Interface chemistry of a nanobody designed against a DUF416 protein

The target was a DUF416 domain-containing protein from Oceanospirillaceae, and the sequence used may represent one domain of it. The site was a surface of helices and adjoining loops, including the C-terminal tail. All structures and binding outcomes described here were predicted by computation, not measured.

Target sequence: MTTPARRSATAFLIARVNQPHIDLAADSGYSDMSHLNKLLQKTSAYLRGELKSEANLLRFHEAFCEWREQLPDADNLNEVIIQLISSAAYSAVESLFDPECDDTDLLINAVNEIYADMKDAGSDTADFEEYFTSLLDACAEVVNENAARPLPAAYFDLLKQADASLFGLSQ

Starting nanobody (VHH): QVQLVESGGGLVQAGGSLRLSCAASGSILSLLAIGWYRQAPGKQRELVAAIASDGTTDYADSVKGRFTLSRDNAKNTVYLQMNSLKPEDTAVYYCNVVGWGGYWGQGTQVTVSS

A model of the two together, with the target as the first chain:
């Protein structure tokens, strides 16, 4: 990933396609998910060009960061997934404004570590891994090396067509 | 939003049988390791049986020989056949992806009378 837009697109994809896990965490009482959901909403609007104010996005990002610092330690795999989503949501914004922020490989590695944990528990992750790779490849194709904000409509179509989380839950 | 739904519980006499169902809505259940857990009043939730994606099963010692897990991938459902039920099997039974503790459905109540 060579540009802020591409790094942001990859991080946001990882956060957004895992929405069903946020819904589960909200139902379980792990934490109040409102700051995470709001940041994802505003980041999407910003990447589309619908939210024009950088200062507005960064205000939501700051509130999100304060919430994230208080996020409980993960005690199970769904809570580990929430930690991943929170890191991806953070990186989606940071990649746009910090030229030294390049968390793409760390985020991908974290997803693969969750697959390893799922395999240890007896799940077959081969199809999930293939799905993840296909989403990353599609993202790189539609958000090319020259892409900038606003991201192309094809990127948001990709997110809309993703009908499962990275870990097997339906949207 | 609920992804796994338990059903099939009820009141049964000791020595009787029940079949519990764990049905997935829109999930790829055939790829996931599914566990049945139970929680009696005042006790911690415990794993009683698990079925891996390849069909391999594992059972808690307290239920071995009496409970049988099976998977029907066409119906996207996992079944727990419970035979020779004892009063100590009385609990709310839950299904979940193995390792995904933190979300639990409503469960299904199993009550075994003496």
């Amino acid at each position: 990933m060579t540009t802020p837009a591409r790094r942001s697109a990859t991080a946001f994809l990882i956060a957004r396609v895992n929405q069903p896990h946020i819904d589960l965490a909200a139902d379980s009482g792990y934490s109040d998910m409102s700051h995470l959901n709001k940041l994802l909403q505003k980041t999407s609007a910003y990447l589309r060009g619908e939210l024009k104010s950088e200062a507005n996005l960064l205000r939501f990002h700051e509130a999100f960061c304060e919430w994230r610092e208080q996020l409980p330690d993960a005690d199970n795999l769904n809570e580990v997934i929430i930690q991943l989503i929170s890191s991806a949501a953070y990186s989606a914004v940071e990649s746009l404004f910090d030229p030294e922020c390049d968390d793409t490989d760390l985020l991908i590695n974290a997803v693969n570590e969750i697959y390893a944990d799922m395999k240890d528990a007896g799940s077959d992750t081969a199809d999930f891994e293939e799905y993840f790779t296909s989403l990353l490849d599609a993202c790189a194709e539609v958000v090319n090396e020259n892409a900038a904000r606003p991201l192309p409509a094809a990127y948001f179509d990709l997110l809309k067509q993703a009908d499962a989380s990275l870990f097997g839950l339906s949207q | 939003q609920v992804q796994l739904v338990e059903s099939g519980g009820g009141l049964v006499q000791a020595g009787g049988s029940l079949r519990l169902s764990c049905a997935a809505s829109g999930s790829i259940l055939s790829l996931l390791a599914i566990g049945w857990y139970r929680q009696a009043p005042g006790k911690q939730r415990e794993l009683v049986a698990a079925i891996a994606s390849d069909g391999t099963t594992d059972y808690a010692d307290s239920v071995k020989g009496r409970f049988t897990l099976s998977r029907d991938n066409a119906k996207n459902t996992v079944y727990l056949q419970m035979n020779s039920l004892k009063p100590e099997d009385t609990a709310v039974y839950y299904c979940n992806v193995v390792g995904w503790g933190g979300y639990w459905g409503q469960g299904t109540q199993v009550t075994v009378s003496s």

Residues are numbered sequentially along each chain, not by an antibody scheme. In the starting model, the binder's CDR1 and CDR2 loops met the target loop G122 to D124 and the helical residues D127 and F128. CDR3 reached across to target H21, L24, L77 and L169. Each round introduced several replacements together into the running best, so their individual contributions could only be inferred.

1. The binder first received W100Q/Y103S in CDR3. W100 had rested against target H21, L77 and L169, and Y103 against L24 and D27. The pair was predicted to impair binding severely, and the starting design was kept. No reliable pose emerged. Exchanging two aromatic rings for smaller polar groups probably removed much of the cover over the target's leucines.

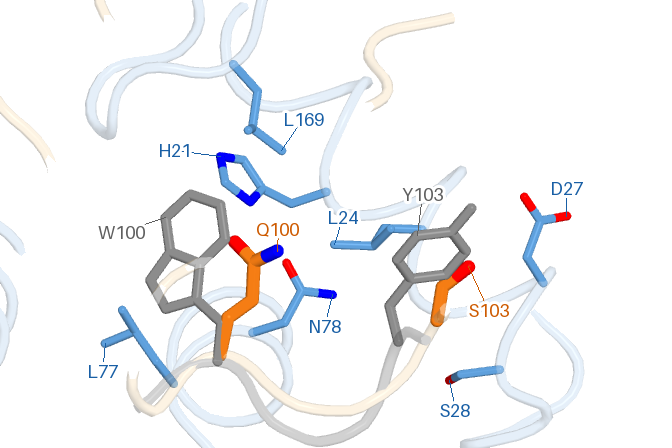
W100Q/Y103S near target H21, L24, L77 and L169, with old side chains in gray, new ones in orange and target residues in blue. Each close-up shows one of several predicted models, with close polar atoms joined by dashes; the discussion ignores those that don't recur across predictions.

2. L31F/S53N altered CDR1 and CDR2. Binder L31 had shared a backbone hydrogen bond with target D124 and touched D124, D127 and F128, while S53 had hydrogen-bonded to the backbone of G122 and D124. Predicted binding was impaired, and neither replacement was retained. The binder could not be placed with confidence, but the larger side chains may have crowded a close approach to the target loop.

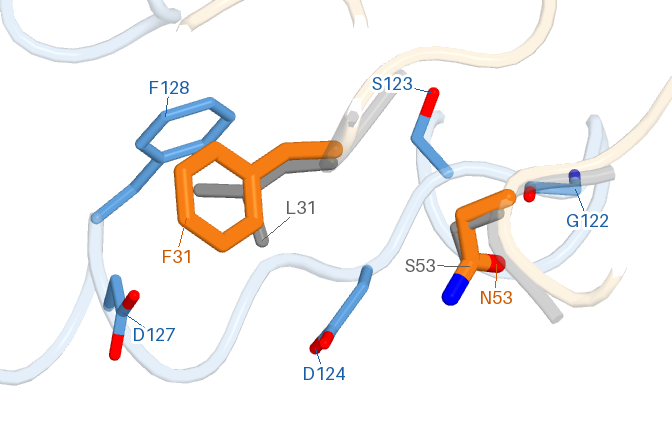
L31F/S53N beside target G122, S123, D124, D127 and F128.

3. A33I/S53A addressed the same target loop. Binder A33 had lain against G122, its backbone bonded to S123, and S53 had bonded to G122 and D124. This variant was predicted to impair binding greatly and was set aside. Its pose was uncertain. Isoleucine adds branched bulk and alanine lacks serine's hydroxyl, so either crowding or lost hydrogen bonding could have been responsible.

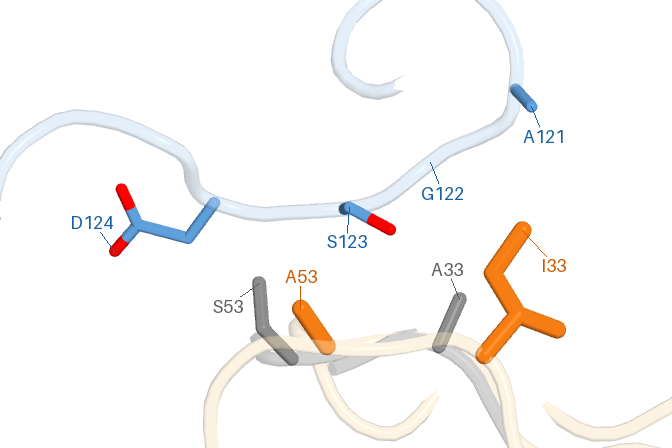
A33I/S53A alongside target A121 to D124.

4. In A33Y/W100F, the binder alanine facing target G122 was enlarged, and the tryptophan lying on H21, L77 and L169 gave way to a smaller ring. A large impairment of binding was predicted, leaving the starting design in place. With no dependable pose, an overfilled position 33 could not be distinguished from an underfilled position 100.

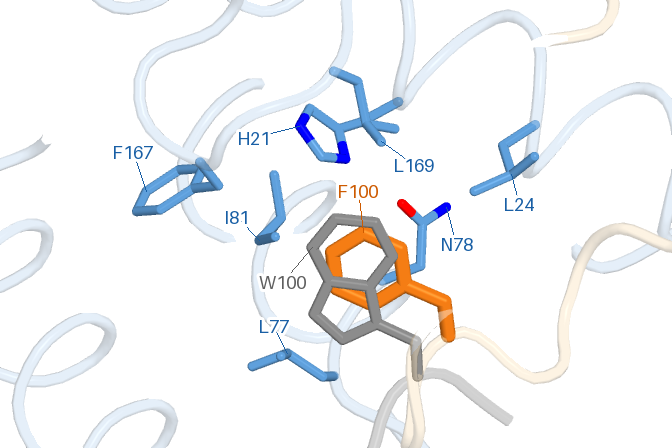
W100F among target H21, L24, L77, I81, F167 and L169.

5. I28N/L32F lay within CDR1. Binder I28 had only grazed target F128 and G168, whereas L32 had packed against F128. The replacements were predicted to improve binding, and both entered the running best. F32 kept F128 and also reached M118 and G168, while N28 made no persistent contact. Elsewhere, binder S53 lost its packing on target D124, as did Y103 on D27. The phenyl ring probably filled the hydrophobic patch more fully, and asparagine may have suited a position that buried little against the target.

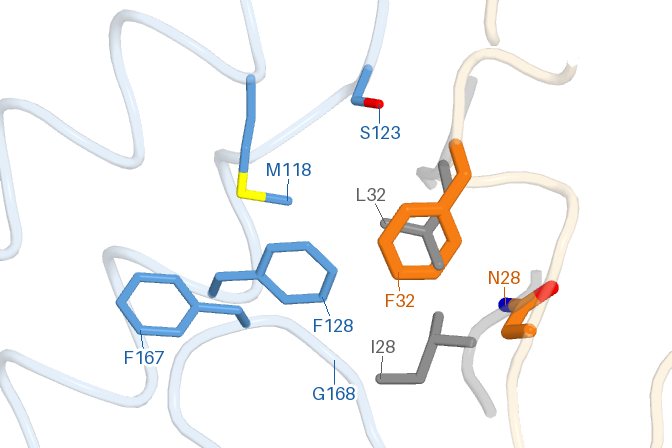
I28N/L32F with target M118, F128, F167 and G168.

6. F32S/G99V replaced the binder ring on target M118, F128 and G168, together with a glycine whose backbone bonded to that of L77. The combination was predicted to impair binding sharply and was dropped. No trustworthy pose was obtained. Serine would cover little of the hydrophobic patch, and the branched valine might have restricted the CDR3 backbone.

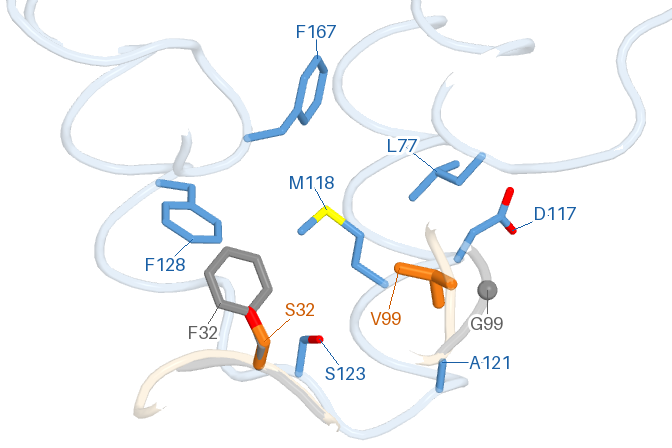
F32S/G99V near target L77, M118, A121 and F128.

7. G99N/Y103W changed the same glycine, bonded to target L77, and the binder tyrosine resting on L24. Predicted binding improved, making this variant the running best. N99 preserved the backbone hydrogen bond, and W103 still lay on L24. These unchanged contacts did not explain the gain.

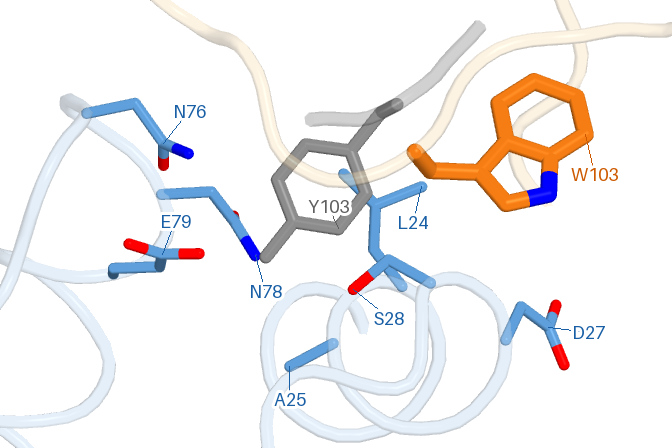
Y103W beside target L24, D27, S28 and N78.

8. F32E/S53T/G101Y spanned all three CDRs. Binder F32 had covered target M118, F128 and G168, S53 had bonded to the G122 and D124 backbone, and G101 had brushed N76 and N78. The set was predicted to impair binding heavily and was not adopted. The pose could not be established. A carboxylate on a hydrophobic patch was a plausible cause, although the added bulk at 53 or 101 could also have contributed.

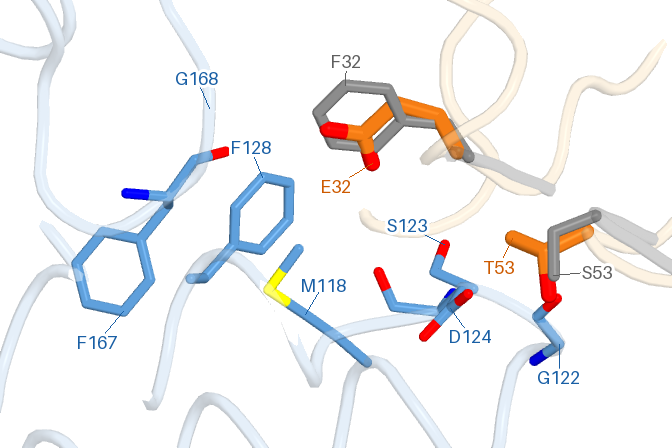
F32E/S53T, with the variant laid onto the earlier design's pose, near target M118, G122, D124 and F128.

9. N28F/N99G replaced a binder asparagine that scarcely reached target G168 and another whose backbone bonded to L77. The predicted impairment of binding was large, so both asparagines stayed. F28 found no stable partner, and G99 maintained the L77 bond. The backbone of binder G101 gained a hydrogen bond to target N76, but binder G26 lost its backbone bond to S170. A hydrophobic residue at 28 may have disturbed CDR1, or glycine may have loosened CDR3.

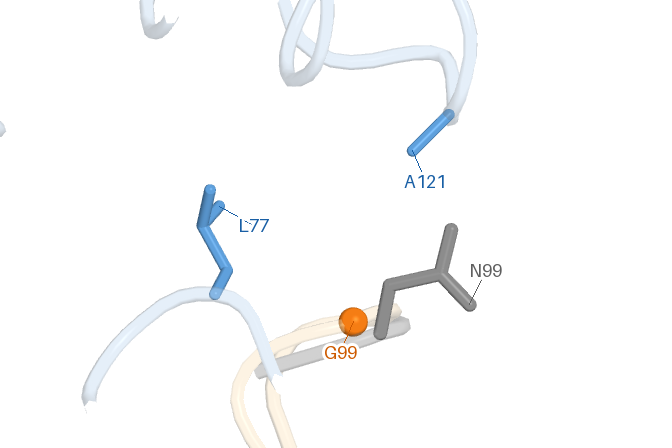
N99G with target L77 and A121.

10. L31I/F32Y/G102M came next. Binder L31 had bonded to the target D124 backbone and touched F128, F32 had lain on M118, F128 and G168, and G102 had skimmed S28 and N76. These replacements were predicted to impair binding, and the running best stood. I31 kept the leucine's contacts, while Y32 held M118 and F128 and traded G168 for a hydrogen bond to the F167 backbone. M102 spread over L24, A25, S28, Y30, N78 and E79, and binder W100 gained a hydrogen bond to N78. The broader interface did not account for the loss, though burying a hydroxyl or giving up glycine's flexibility may have carried a cost.

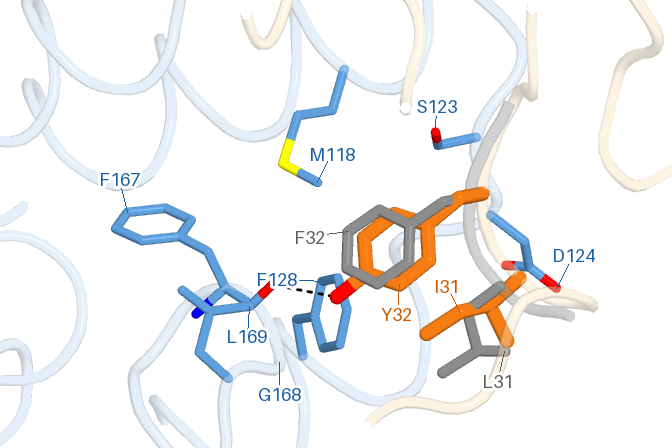
L31I/F32Y among target M118, D124, F128, F167 and G168.

11. S27T/L31K/W103Y changed a binder serine in faint contact with target G168 to S170, the leucine at D124 and F128, and the tryptophan on L24. An improvement in binding was predicted, and all three were carried forward. T27 hydrogen-bonded to the G168 backbone. K31 retained the D124 backbone bond and F128 packing while adding a salt bridge to D127. Y103 remained on L24, joined by binder framework residue V2. Lysine probably suited its position because its hydrocarbon stem could lie on a ring while its charged tip met an acid, but its share of the gain was not isolated.

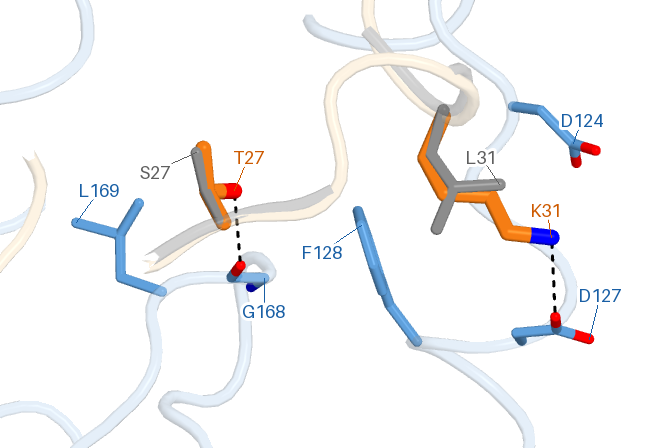
S27T/L31K beside target D124, D127, F128, G168 and L169.

12. A33P/A52L/S53R concerned the binder residues around target G122. Both alanines had touched that glycine, the A33 backbone had bonded to S123, and S53 had bonded to G122 and D124. Predicted binding was severely impaired, and the variant was discarded. No convincing pose was found. Leucine and arginine were probably too large for so close a fit, and proline lacks a backbone amide hydrogen to donate.

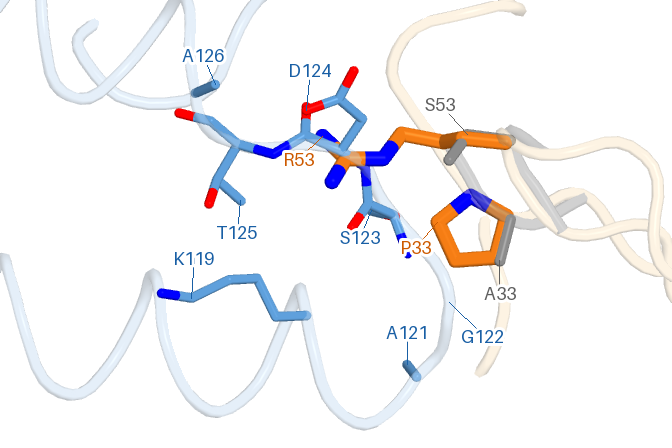
A33P/S53R, with the variant laid onto the earlier design's pose, along target A121 to A126.

13. T27S/F32L trimmed the binder threonine bonded to target G168 and the phenylalanine lying on M118 and F128. The pair was predicted to impair binding and was not kept. S27 bonded to the S170 backbone instead, and L32 touched only F128. Binder K31 left F128 and gained packing and a salt bridge with D124, while binder V2 lost L24 and G26 lost its bond to S170. As in round 5, the result suggested a benefit from a phenyl ring reaching M118.

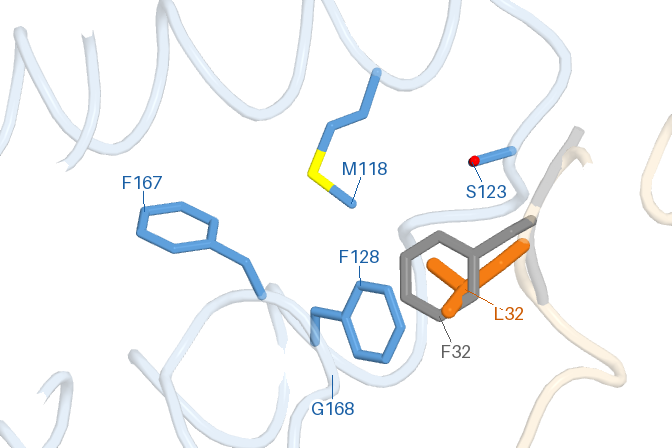
F32L near target M118, F128, F167 and G168.

14. N28Y/G101A involved two binder residues at the margin of the interface, lightly touching target G168 and N76, respectively. It was predicted to impair binding substantially, so the running best was unchanged. Y28 made no lasting contact, A101 packed against N76, and binder W100 lost its packing on N78. Even a methyl group at 101 may have shifted CDR3, although the unpartnered ring at 28 also recalled round 9.

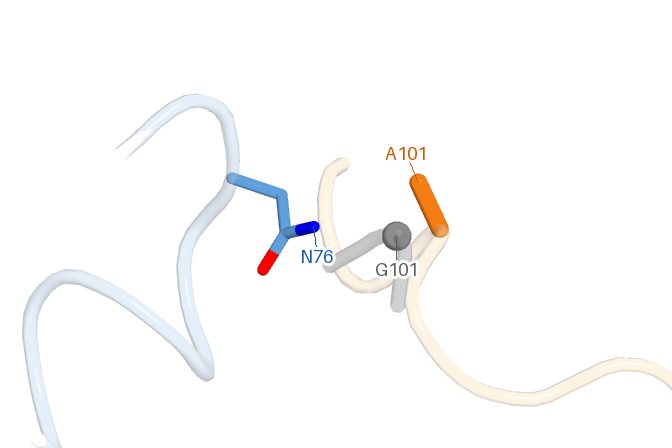
G101A beside target N76.

15. N28L/G102L placed leucines where the binder had only brushed target G168 and, from position 102, S28 and N76. A steep impairment of binding was predicted, and both were rejected. L28 had no consistent partner, while L102 reached L24. Binder W100 gained M118 but lost its packing on N78, hinting that CDR3 had moved. The hydrophobic side chain at 28 offered another possible cause.

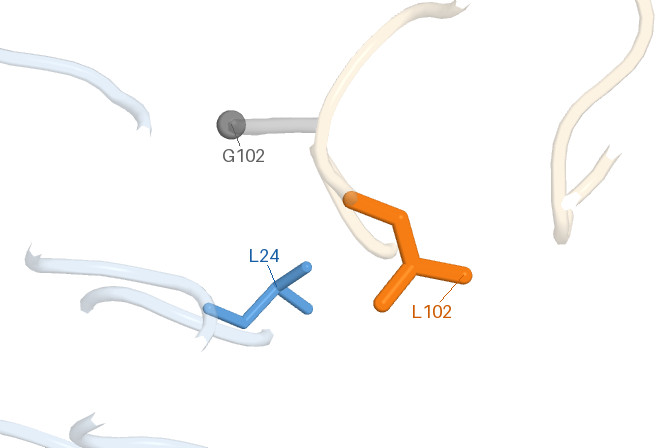
G102L near target L24, with the old binder laid onto the new pose.

16. W100Y/G102S altered the binder tryptophan that lay on target H21, L77, N78 and L169 and shared a backbone bond with N78, along with the glycine near S28 and N76. The variant was predicted to impair binding and went no further. Y100 kept the backbone bond and packed against L24 and L77, but no longer against H21, N78 or L169. S102 made only glancing contacts. The smaller ring apparently could not span the surface that the indole had covered.

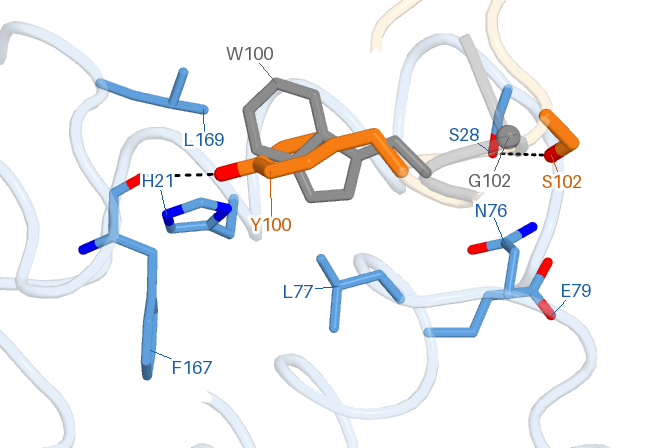
W100Y/G102S among target H21, S28, N76, L77 and L169.

17. W100V/G102S paired the same replacement of the lightly engaged glycine with valine in place of the indole on target H21, L77, N78 and L169. Predicted binding was greatly impaired relative to the running best, which was retained. V100 merely grazed L24, L77 and N78, without the backbone bond. S102 remained peripheral, and binder V2 lost L24. Because round 16 shared G102S, the larger loss pointed to position 100, where valine probably lacked the reach of an aromatic ring.

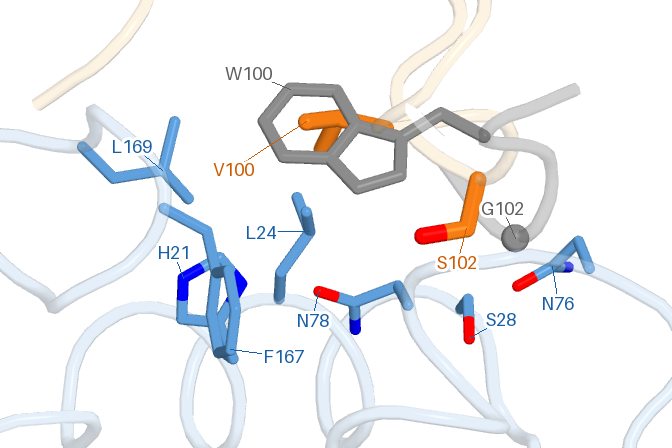
W100V/G102S among target H21, L24, S28, N78 and L169.

18. G26L/N28L/G101I replaced the binder glycine whose backbone bonded to target S170, plus the residues just touching G168 and N76. The set was predicted to impair binding markedly and was not carried forward. L26 lost the S170 bond, L28 found no steady partner, and I101 lay on N76. Binder T27 lost its G168 bond, V2 lost L24, and K31 exchanged F128 for packing and a salt bridge with D124. CDR1 appeared to have loosened from the target's tail, perhaps because its shape depended on glycine at 26.

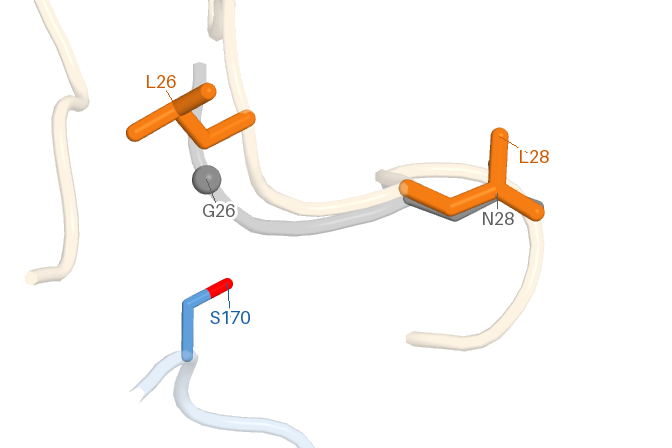
G26L/N28L near target S170, with the old binder laid onto the new pose.

The best design overall was that of round 11. It differed from the start by S27T/I28N/L31K/L32F/G99N, position 103 having returned to tyrosine. It was predicted to bind far better than the starting nanobody, and its interface was modelled with confidence.

Final nanobody: QVQLVESGGGLVQAGGSLRLSCAASGTNLSKFAIGWYRQAPGKQRELVAAIASDGTTDYADSVKGRFTLSRDNAKNTVYLQMNSLKPEDTAVYYCNVVNWGGYWGQGTQVTVSS

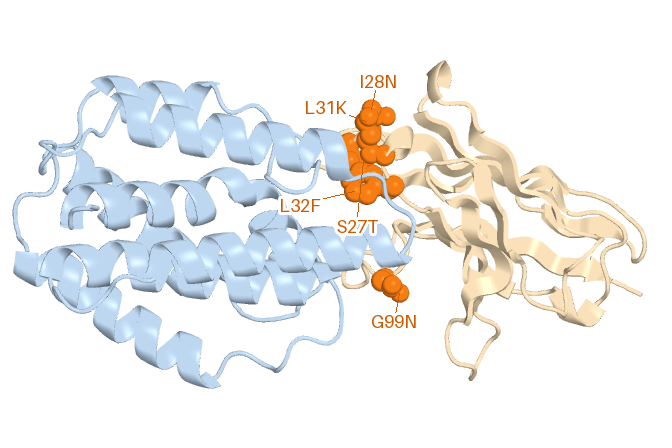
The whole final complex, with the target in pale blue, the binder in pale orange and side chains that differ from the start as orange spheres.

The predictions favored a binder with aromatic side chains on the target's hydrophobic surfaces: tryptophan at 100 across H21, L77, N78 and L169, and phenylalanine at 32 on M118 and F128. At 103, both tyrosine and tryptophan covered target L24 in improved designs. Around these anchors, the preferred design had lysine at 31 to pair with target D127, threonine at 27 to bond to the G168 backbone, and asparagine at 28 and 99, although contacts did not explain the asparagines. Backbone hydrogen bonds joined binder positions 26, 31, 53, 99 and 100 to target S170, D124, G122, L77 and N78, respectively.

The predictions also favored keeping binder A33, A52 and S53 small against the target's G122 loop, and retaining glycine at 26, 101 and 102. They disfavored variants with more bulk at those positions, a smaller residue at 100, a smaller or more polar one at 32, or a large hydrophobic one at 28. Since replacements were always made in combination, these preferences remained inferences, best supported at positions 32 and 100.